# Designing a minibinder for the gamma subunit of sarcosine oxidase

The target is the gamma subunit of sarcosine oxidase from Rhodospirillales, or possibly one domain of it. The site combines an exposed strand, the N-terminal loop leading into it, and a neighboring helix with the tail that follows.

Target sequence: MLDVSLPALRAMAHFAPLPIRSIASLASRQPVGLELPSAGKRLGNILWNGPNSWLFLDTEAAELAARIGASVTDQSDGLFSFAVTGPFAVVILKKLLPIDIERFAPDDVAITSAAHIGVRVWREGDAYILACFRSFAGALHHALAEAAEEFTSGRG

Starting binder, 68 residues: MLILEIKKGDKLIEVYLKQVGNELYVKIIVRDEDGTPIDSLYAEAPVKSEKEKKELIELIKEFVKKIN

The two are predicted to dock like this:
């Protein structure tokens, strides 16, 4: 993972892989005894993940399943995430994503596409997190790099 | 222009530079063993002279060689 800290350089954008984290997926049409976020939102470590579907970040699926008495899928190995940071992050993502990323609040979550790749988008601090199926991680990085060329290569 | 290419284990680190006017644009890319980019950093620096440019290039090379 790159962490370039040279005083002479001013970072423009960084597309960094995130470490693998425990991620659990809940799909349920019935109440499960938890406060769950509404569509397009997150609540703490819980992300809306489509109709009747939620992702629990940093959560072991077996432990969650036992706690709520519901079927929970382990998604830890199925998803790959990039953190997009830097002063050019928003303009790059505007070019790539068909959502209004400039108005994306800290608790917003989106399910959308980036260059025909399905992605989930949320925020962690100043970073925008893009997650895709692991098999598409290289293609997603390439799409990010292409979107960045306009703003990071001196195109005046 | 590619100015440095270093293998670190099963990963490849590439450093590209491009000068436009008085700005130097730096791209550092990490690729996995299949050649797929998995990490990248884009940065810029003002460059007022060839001496400053050469010094900056050597600093970048030294930094990249220390990445694990």
């Amino acid at each position: 993972m790159l962490d370039v800290s040279l005083p002479a350089l001013r970072a423009m954008a960084h597309f960094a892989p995130l470490p693998i984290r425990s991620i659990a997926s809940l799909a349920s049409r019935q109440p499960v005894g938890l406060e769950l976020p509404s569509a397009g939102k997150r609540l703490g470590n819980i992300l809306w993940n489509g109709p009747n579907s939620w992702l629990f970040l940093d959560t072991e699926a077996a432990e969650l399943a036992a706690r709520i008495g519901a079927s929970v899928t382990d998604q830890s190995d199925g998803l790959f995430s990039f953190a997009v940071t830097g002063p050019f992050a928003v303009v790059i993502l505007k070019k790539l994503l068909p959502i209004d990323i400039e108005r994306f609040a800290p608790d917003d979550v989106a399910i959308t596409s980036a260059a025909h790749i399905g992605v989930r988008v949320w925020r962690e601090g100043d970073a925008y997190i893009l997650a895709c199926f692991r098999s598409f991680a290289g293609a997603l990085h390439h799409a990010l790099a292409e979107a960045a060329e306009e703003f990071t290569s001196g195109r005046g | 222009m590619l100015i440095l290419e270093i293998k670190k284990g099963d990963k490849l680190i590439e450093v590209y530079l491009k000068q436009v006017g008085n700005e130097l644009y730096v791209k550092i890319i990490v690729r996995d063993e299949d050649g797929t980019p998995i990490d990248s950093l884009y940065a810029e620096a003002p460059v007022k002279s060839e001496k400053e440019k050469k010094e900056l290039i050597e600093l970048i090379k030294e930094f990249v060689k220390k990445i694990n």

The binder's fourth strand pairs with the target strand around R10 to F15, while its helix meets the N-terminal loop. Every structure and effect described here is a model prediction, untested by experiment.

Each trial mutates the binder and is compared with the parent sequence, the best design so far.

Trial 1. What does the hydrophobic reshuffle V20->I + V26->L + L41->M + F63->I do? V20 grazes target S153 and G154, and V26 grazes target L9. L41 rests on target V4 and H14, and F63 on target D3, V4 and L6. Result: predicted affinity falls. I20, L26 and M41 gain contact, but I63 keeps only target L6, and backbone hydrogen bonds to target S153 and H141 disappear. Those losses may outweigh the extra packing.

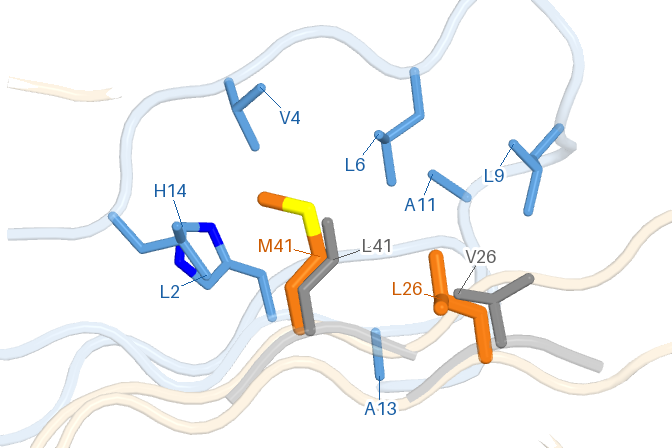
L41->M and V26->L near target L2, V4, L6, L9 and H14, with old side chains gray, new ones orange and target residues blue. The close-ups each come from a single predicted structure, whose polar contacts are dashed; some don't hold up in repeat predictions, and the text doesn't count them.

Trial 2. How does Y25->H + S40->A fare? Y25 covers target M12, S153 and G154, while S40 pairs with the backbone of target F15 and hydrogen-bonds to target H141. Result: the pair is computed to be unfavorable. The smaller H25 only brushes target G154, and A40, lacking a hydroxyl, keeps just the backbone pairing. Either loss could contribute.

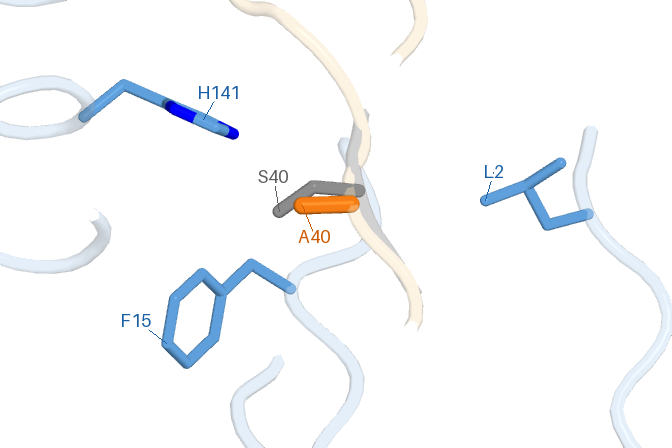
S40->A beside target L2, F15 and H141.

Trial 3. What about I38->T + A43->R? Both positions make only light contact, I38 with target F15, P17, F82 and H141, and A43 with target L9 through M12. Result: predicted affinity drops. R43 hydrogen-bonds to the backbone of target V4, L6 and L9, and T38 remains peripheral. Binder P37 loses its bond to target H141, and binder L41 leaves target V4. Arginine may be awkward to bury here, but threonine could equally be responsible.

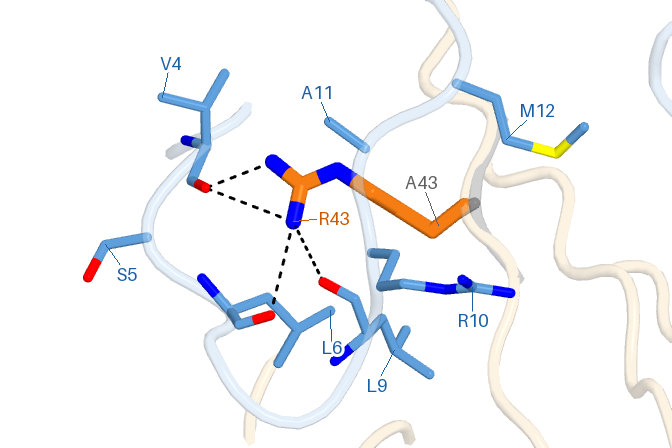
A43->R among target V4, L6, L9, R10 and A11.

Trial 4. What follows from V26->I + S40->L + L41->T + F63->I? V26 lies near target L9, S40 bonds to target F15 and H141, and L41 and F63 share target V4. Result: the set is computed to be strongly unfavorable, and the binder can no longer be placed reliably. Swapping the polar and hydrophobic character of positions 40 and 41 plausibly mismatches both with their partners, though neither is tested alone.

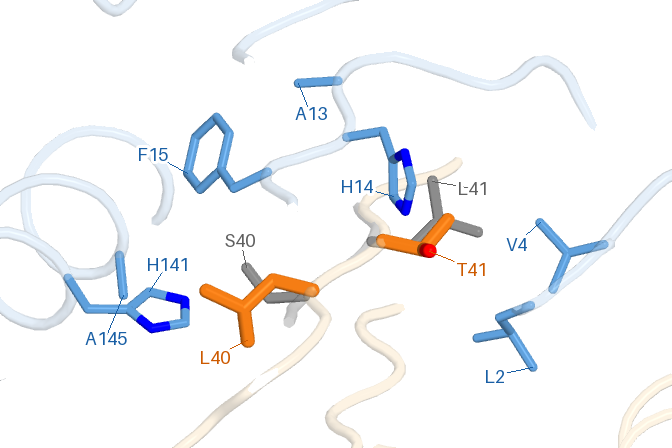
S40->L and L41->T with target V4, H14, F15 and H141.

Trial 5. Where does E44->M + L56->Y lead? E44 pairs with the backbone of target R10, forms a salt bridge with its side chain and touches target M12. L56 rests on target L9. Result: predicted affinity declines. M44 keeps the backbone pairing and M12 contact but not the bridge, and Y56 meets target A8 instead of L9. Binder F63 also loses target V4, so the cost may be shared.

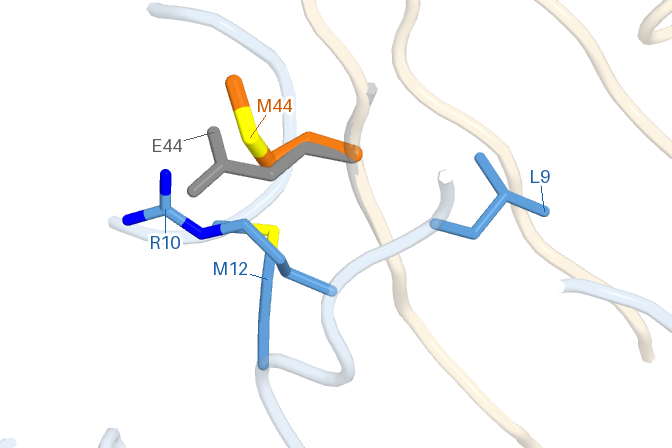
E44->M next to target L9, R10 and M12.

Trial 6. What does one extra methylene do in D39->E? D39 hydrogen-bonds to target H14 and the backbone of target L2, and touches target L2 and P17. Result: predicted affinity rises, and D39->E enters the parent sequence. E39 keeps the H14 bond and lies along target H14, A16 and P17. The longer acid probably fits this stretch better, even though the L2 bond and some contacts elsewhere drop out of this model.

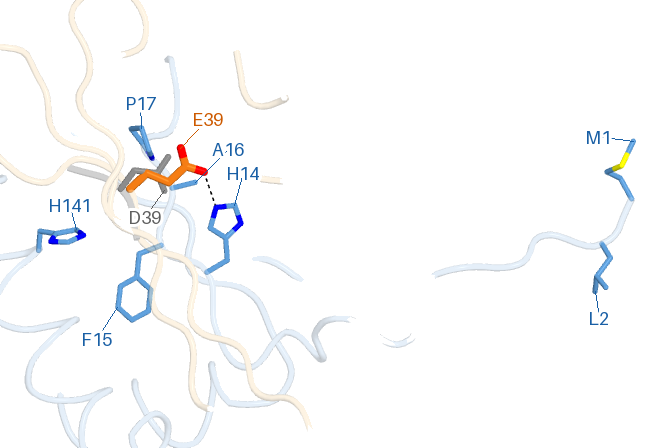
D39->E with target L2, H14, A16 and P17.

Trial 7. How does the target helix receive P37->G + Y42->R? P37 leans on target H141. Y42 pairs with the backbone of target M12 and A13, and its ring touches target A13, F15, A148 and T152. Result: the pair is computed to be favorable, and both mutations are carried forward. G37 makes a backbone hydrogen bond to target H141. R42 preserves the strand pairing, bonds to target T152 and the backbone of A145, and forms a salt bridge with target E149. Loop flexibility and better polar matching could each help.

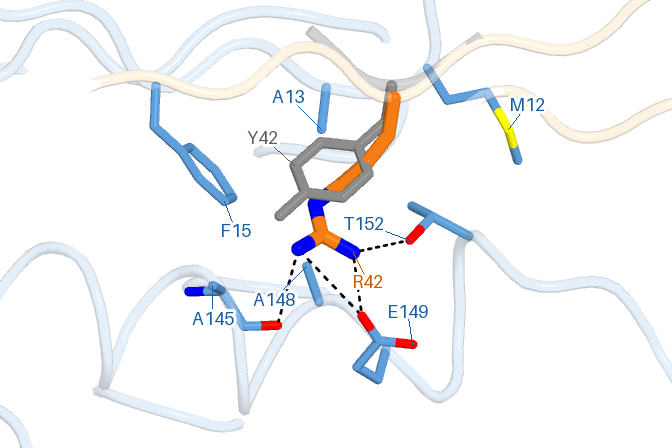
Y42->R facing target A13, F15, A145, A148, E149 and T152.

Trial 8. What does I38->T do alone? I38 only skims target F15, P17, F82 and H141. Result: predicted affinity falls sharply, with no dependable bound arrangement. Such faint contacts do not explain the size of the effect. Isoleucine may support the binder's own structure or shield this hydrophobic patch, which would also fit trial 3.

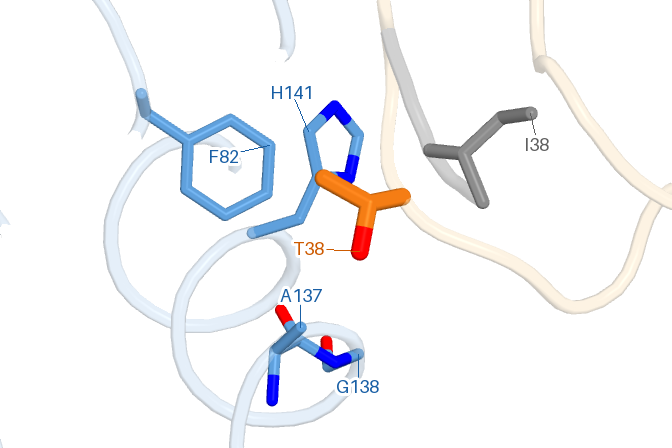
I38->T near target F82, G138 and H141, with the variant laid onto the earlier design's pose.

Trial 9. What happens with K18->E + E44->V? K18 hydrogen-bonds to the backbone of target S153, and E44 holds its salt bridge to target R10. Result: this combination is computed to be highly unfavorable, leaving the binder's position uncertain. Glutamate cannot donate lysine's hydrogen bond and valine cannot form the bridge, but the two effects are not separated here.

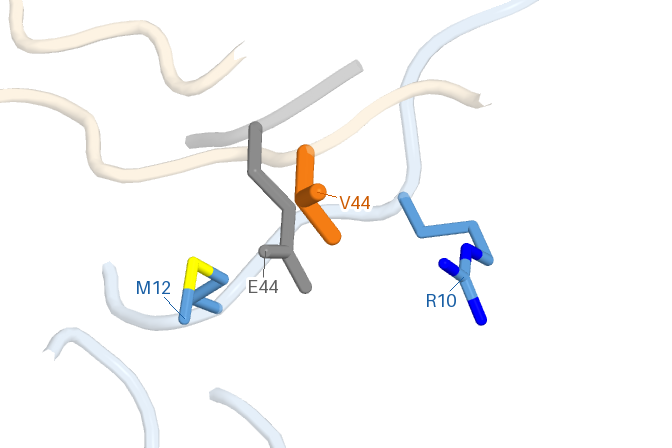
E44->V beside target R10 and M12.

Trial 10. How does Y25->K + E39->H + R42->N + F63->Q compare? Y25 covers target M12, S153 and G154, and R42 engages target A145, E149 and T152. In the current parent, E39 reaches target M1, L2, H14, A16, P17 and H141, and F63 touches target D3, L6 and P7. Result: predicted affinity is essentially unchanged, and the parent stays. H39 still bonds to target H14, and N42 keeps the strand pairing and T152 bond. K25 makes little contact and Q63 retains target L6. The surviving hydrogen bonds may suffice, so R42's salt bridge appears dispensable in this combination.

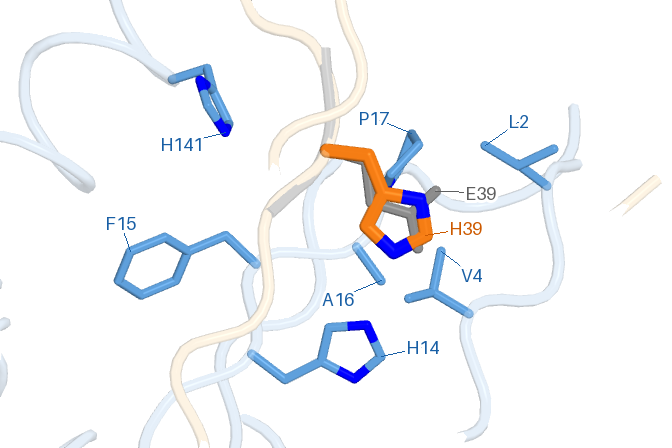
E39->H with target V4, H14, A16 and P17.

Trial 11. What does P46->D do at a position with no consistent target contact? Result: the mutation is computed to be about neutral and is not kept. D46 forms a salt bridge with target R10, while binder L56 loses target L9. An exposed charge pair may add little, especially with binder E44 already serving that arginine.

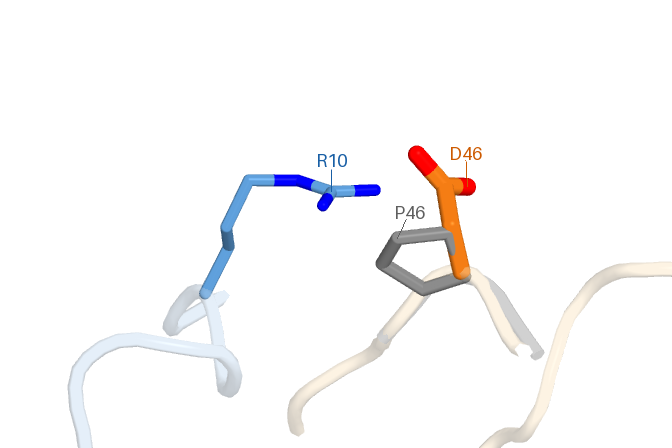
P46->D near target R10.

Trial 12. What comes of Y25->L + R42->Q + E44->A + A45->M? Y25 sits on target M12 and the tail, R42 and E44 form salt bridges with target E149 and R10, and A45 just reaches target A8 and L9. Result: predicted affinity falls steeply. The strand pairing survives and M45 presses on target A8 and L9, but both bridges go and L25 loses target M12. Binder L56 and I60 also leave target L9, perhaps displaced by methionine. The losses probably accumulate.

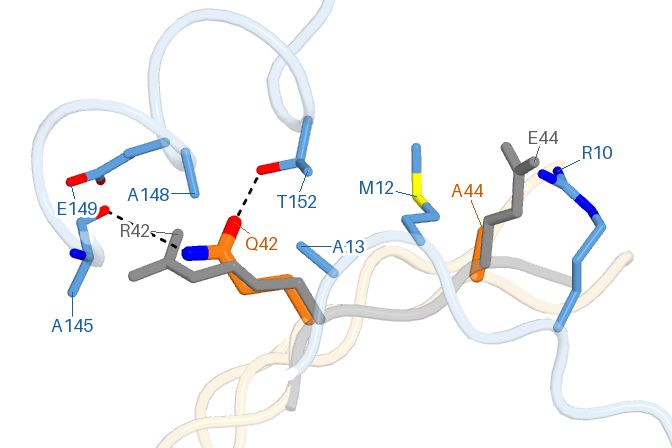
R42->Q and E44->A with target R10, M12, A145, E149 and T152.

Trial 13. What is the effect of E44->V by itself? E44 contacts target R10 through both backbone and charge, and also touches target M12. Result: the mutation is computed to be strongly unfavorable, and no trustworthy complex emerges. This parent seems to depend on the glutamate at that end of the strand, so E44->V alone could account for trial 9.

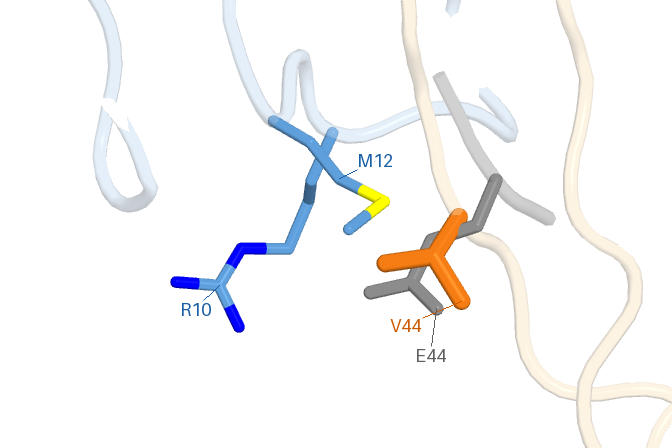
E44->V with target R10 and M12.

Trial 14. How does Y25->F + P46->D perform? Y25 lies against target M12, S153 and G154, while P46 has no steady partner. Result: predicted affinity holds level, and neither mutation is retained. F25 reproduces tyrosine's contacts and D46 again pairs with target R10. The hydroxyl at position 25 appears to add little.

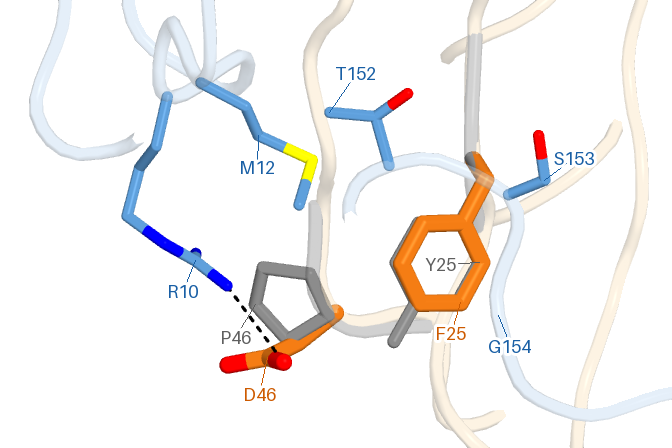
Y25->F and P46->D with target R10, M12, S153 and G154.

Trial 15. And Y25->F + I67->L? Y25 has the same target partners, M12, S153 and G154, and I67 grazes target L2. Result: again there is no clear change in predicted affinity, so the parent stands. Both replacements preserve the old contacts, as might be expected of such similar side chains.

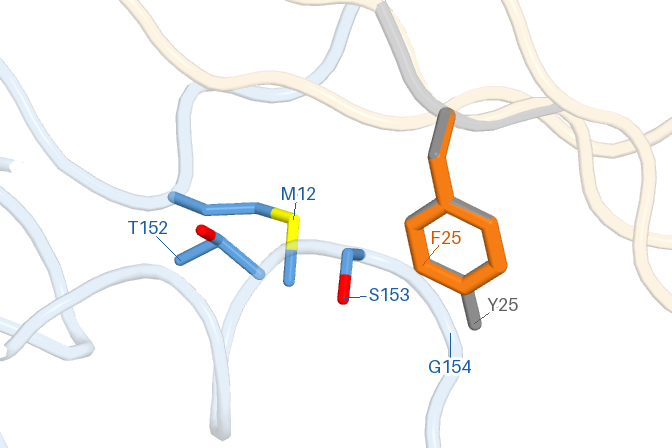
Y25->F against target M12, S153 and G154.

Trial 16. What does L17->V + A43->L + E44->V + L59->Q give? L17 and L59 have no regular target partners, A43 touches target L9, and E44 forms the bridge to target R10. Result: predicted affinity rises, and all four mutations join the parent sequence. L43 spreads over target L9, R10 and A11, while V44 keeps the R10 backbone pairing and target M12 contact. V17 stays clear of the target and Q59 brushes target L6. Binder Y25, S40 and L41 gain contacts with target T152, H141 and L2, respectively. Since E44->V alone is so costly, its companions apparently compensate. L43's hydrophobic packing is a plausible source, though it is not isolated.

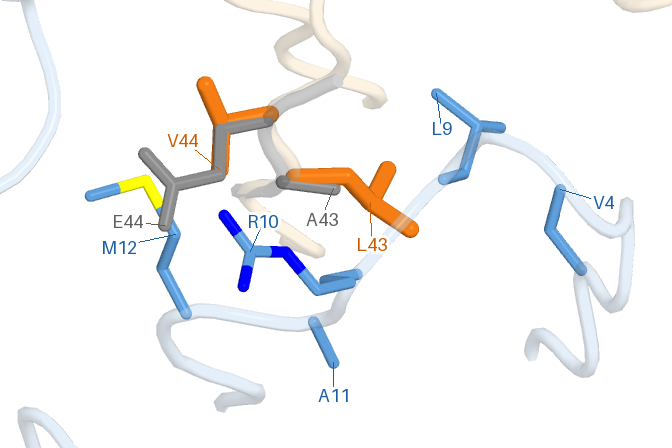
E44->V and A43->L with target L9, R10, A11 and M12.

Trial 17. What is the effect of E39->Q + L43->V? E39 hydrogen-bonds to target L2, H14 and H141 and touches target M1, while L43 covers target L9 through A11. Result: the pair is computed to be unfavorable and is dropped. Q39 keeps the H14 and H141 bonds but loses M1 and the L2 bond, and the shorter V43 no longer reaches A11. A looser fit at either position could explain the decline.

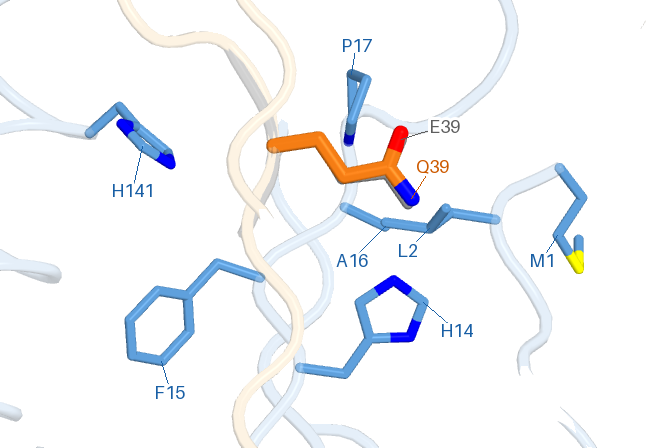
E39->Q with target M1, L2, H14, P17 and H141.

The best design is the one from trial 16, carrying L17->V + P37->G + D39->E + Y42->R + A43->L + E44->V + L59->Q. Its predicted affinity is far above the starting binder's, and its interface is modelled with confidence.

Final sequence: MLILEIKKGDKLIEVYVKQVGNELYVKIIVRDEDGTGIESLRLVAPVKSEKEKKELIEQIKEFVKKIN

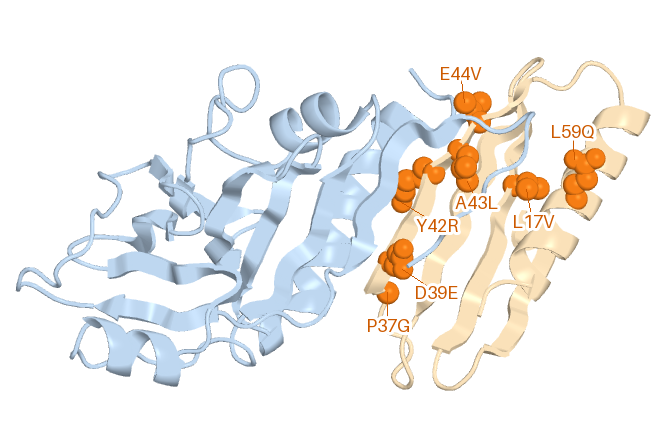
The final complex, with the target pale blue, the binder pale orange and side chains that differ from the start as orange spheres.

For this target, the predictions favor a binder strand whose positions 40, 42 and 44 pair with the backbone of target F15, A13, M12 and R10. Along it, they favor glutamate over aspartate at 39 for target H14, serine at 40 for target H141, and a hydrogen-bonding side chain at 42, such as arginine, for target T152 and its helix. Arginine arrives together with glycine at 37, so the two share the credit.

Leucines at binder positions 41 and 43, supported by I28, V30, I60 and F63, suit the hydrophobic target residues L2, V4, L6 and L9. Tyrosine or phenylalanine at binder position 25 covers target M12 and the tail, while binder K27 pairs with target E149.

The predictions argue against threonine at binder position 38, and against removing glutamate at 44 without compensating changes such as those in trial 16. Replacing serine 40 or putting arginine at 43 also looks risky, though these appear only in combinations. An extra salt bridge from position 46 brings no computed gain.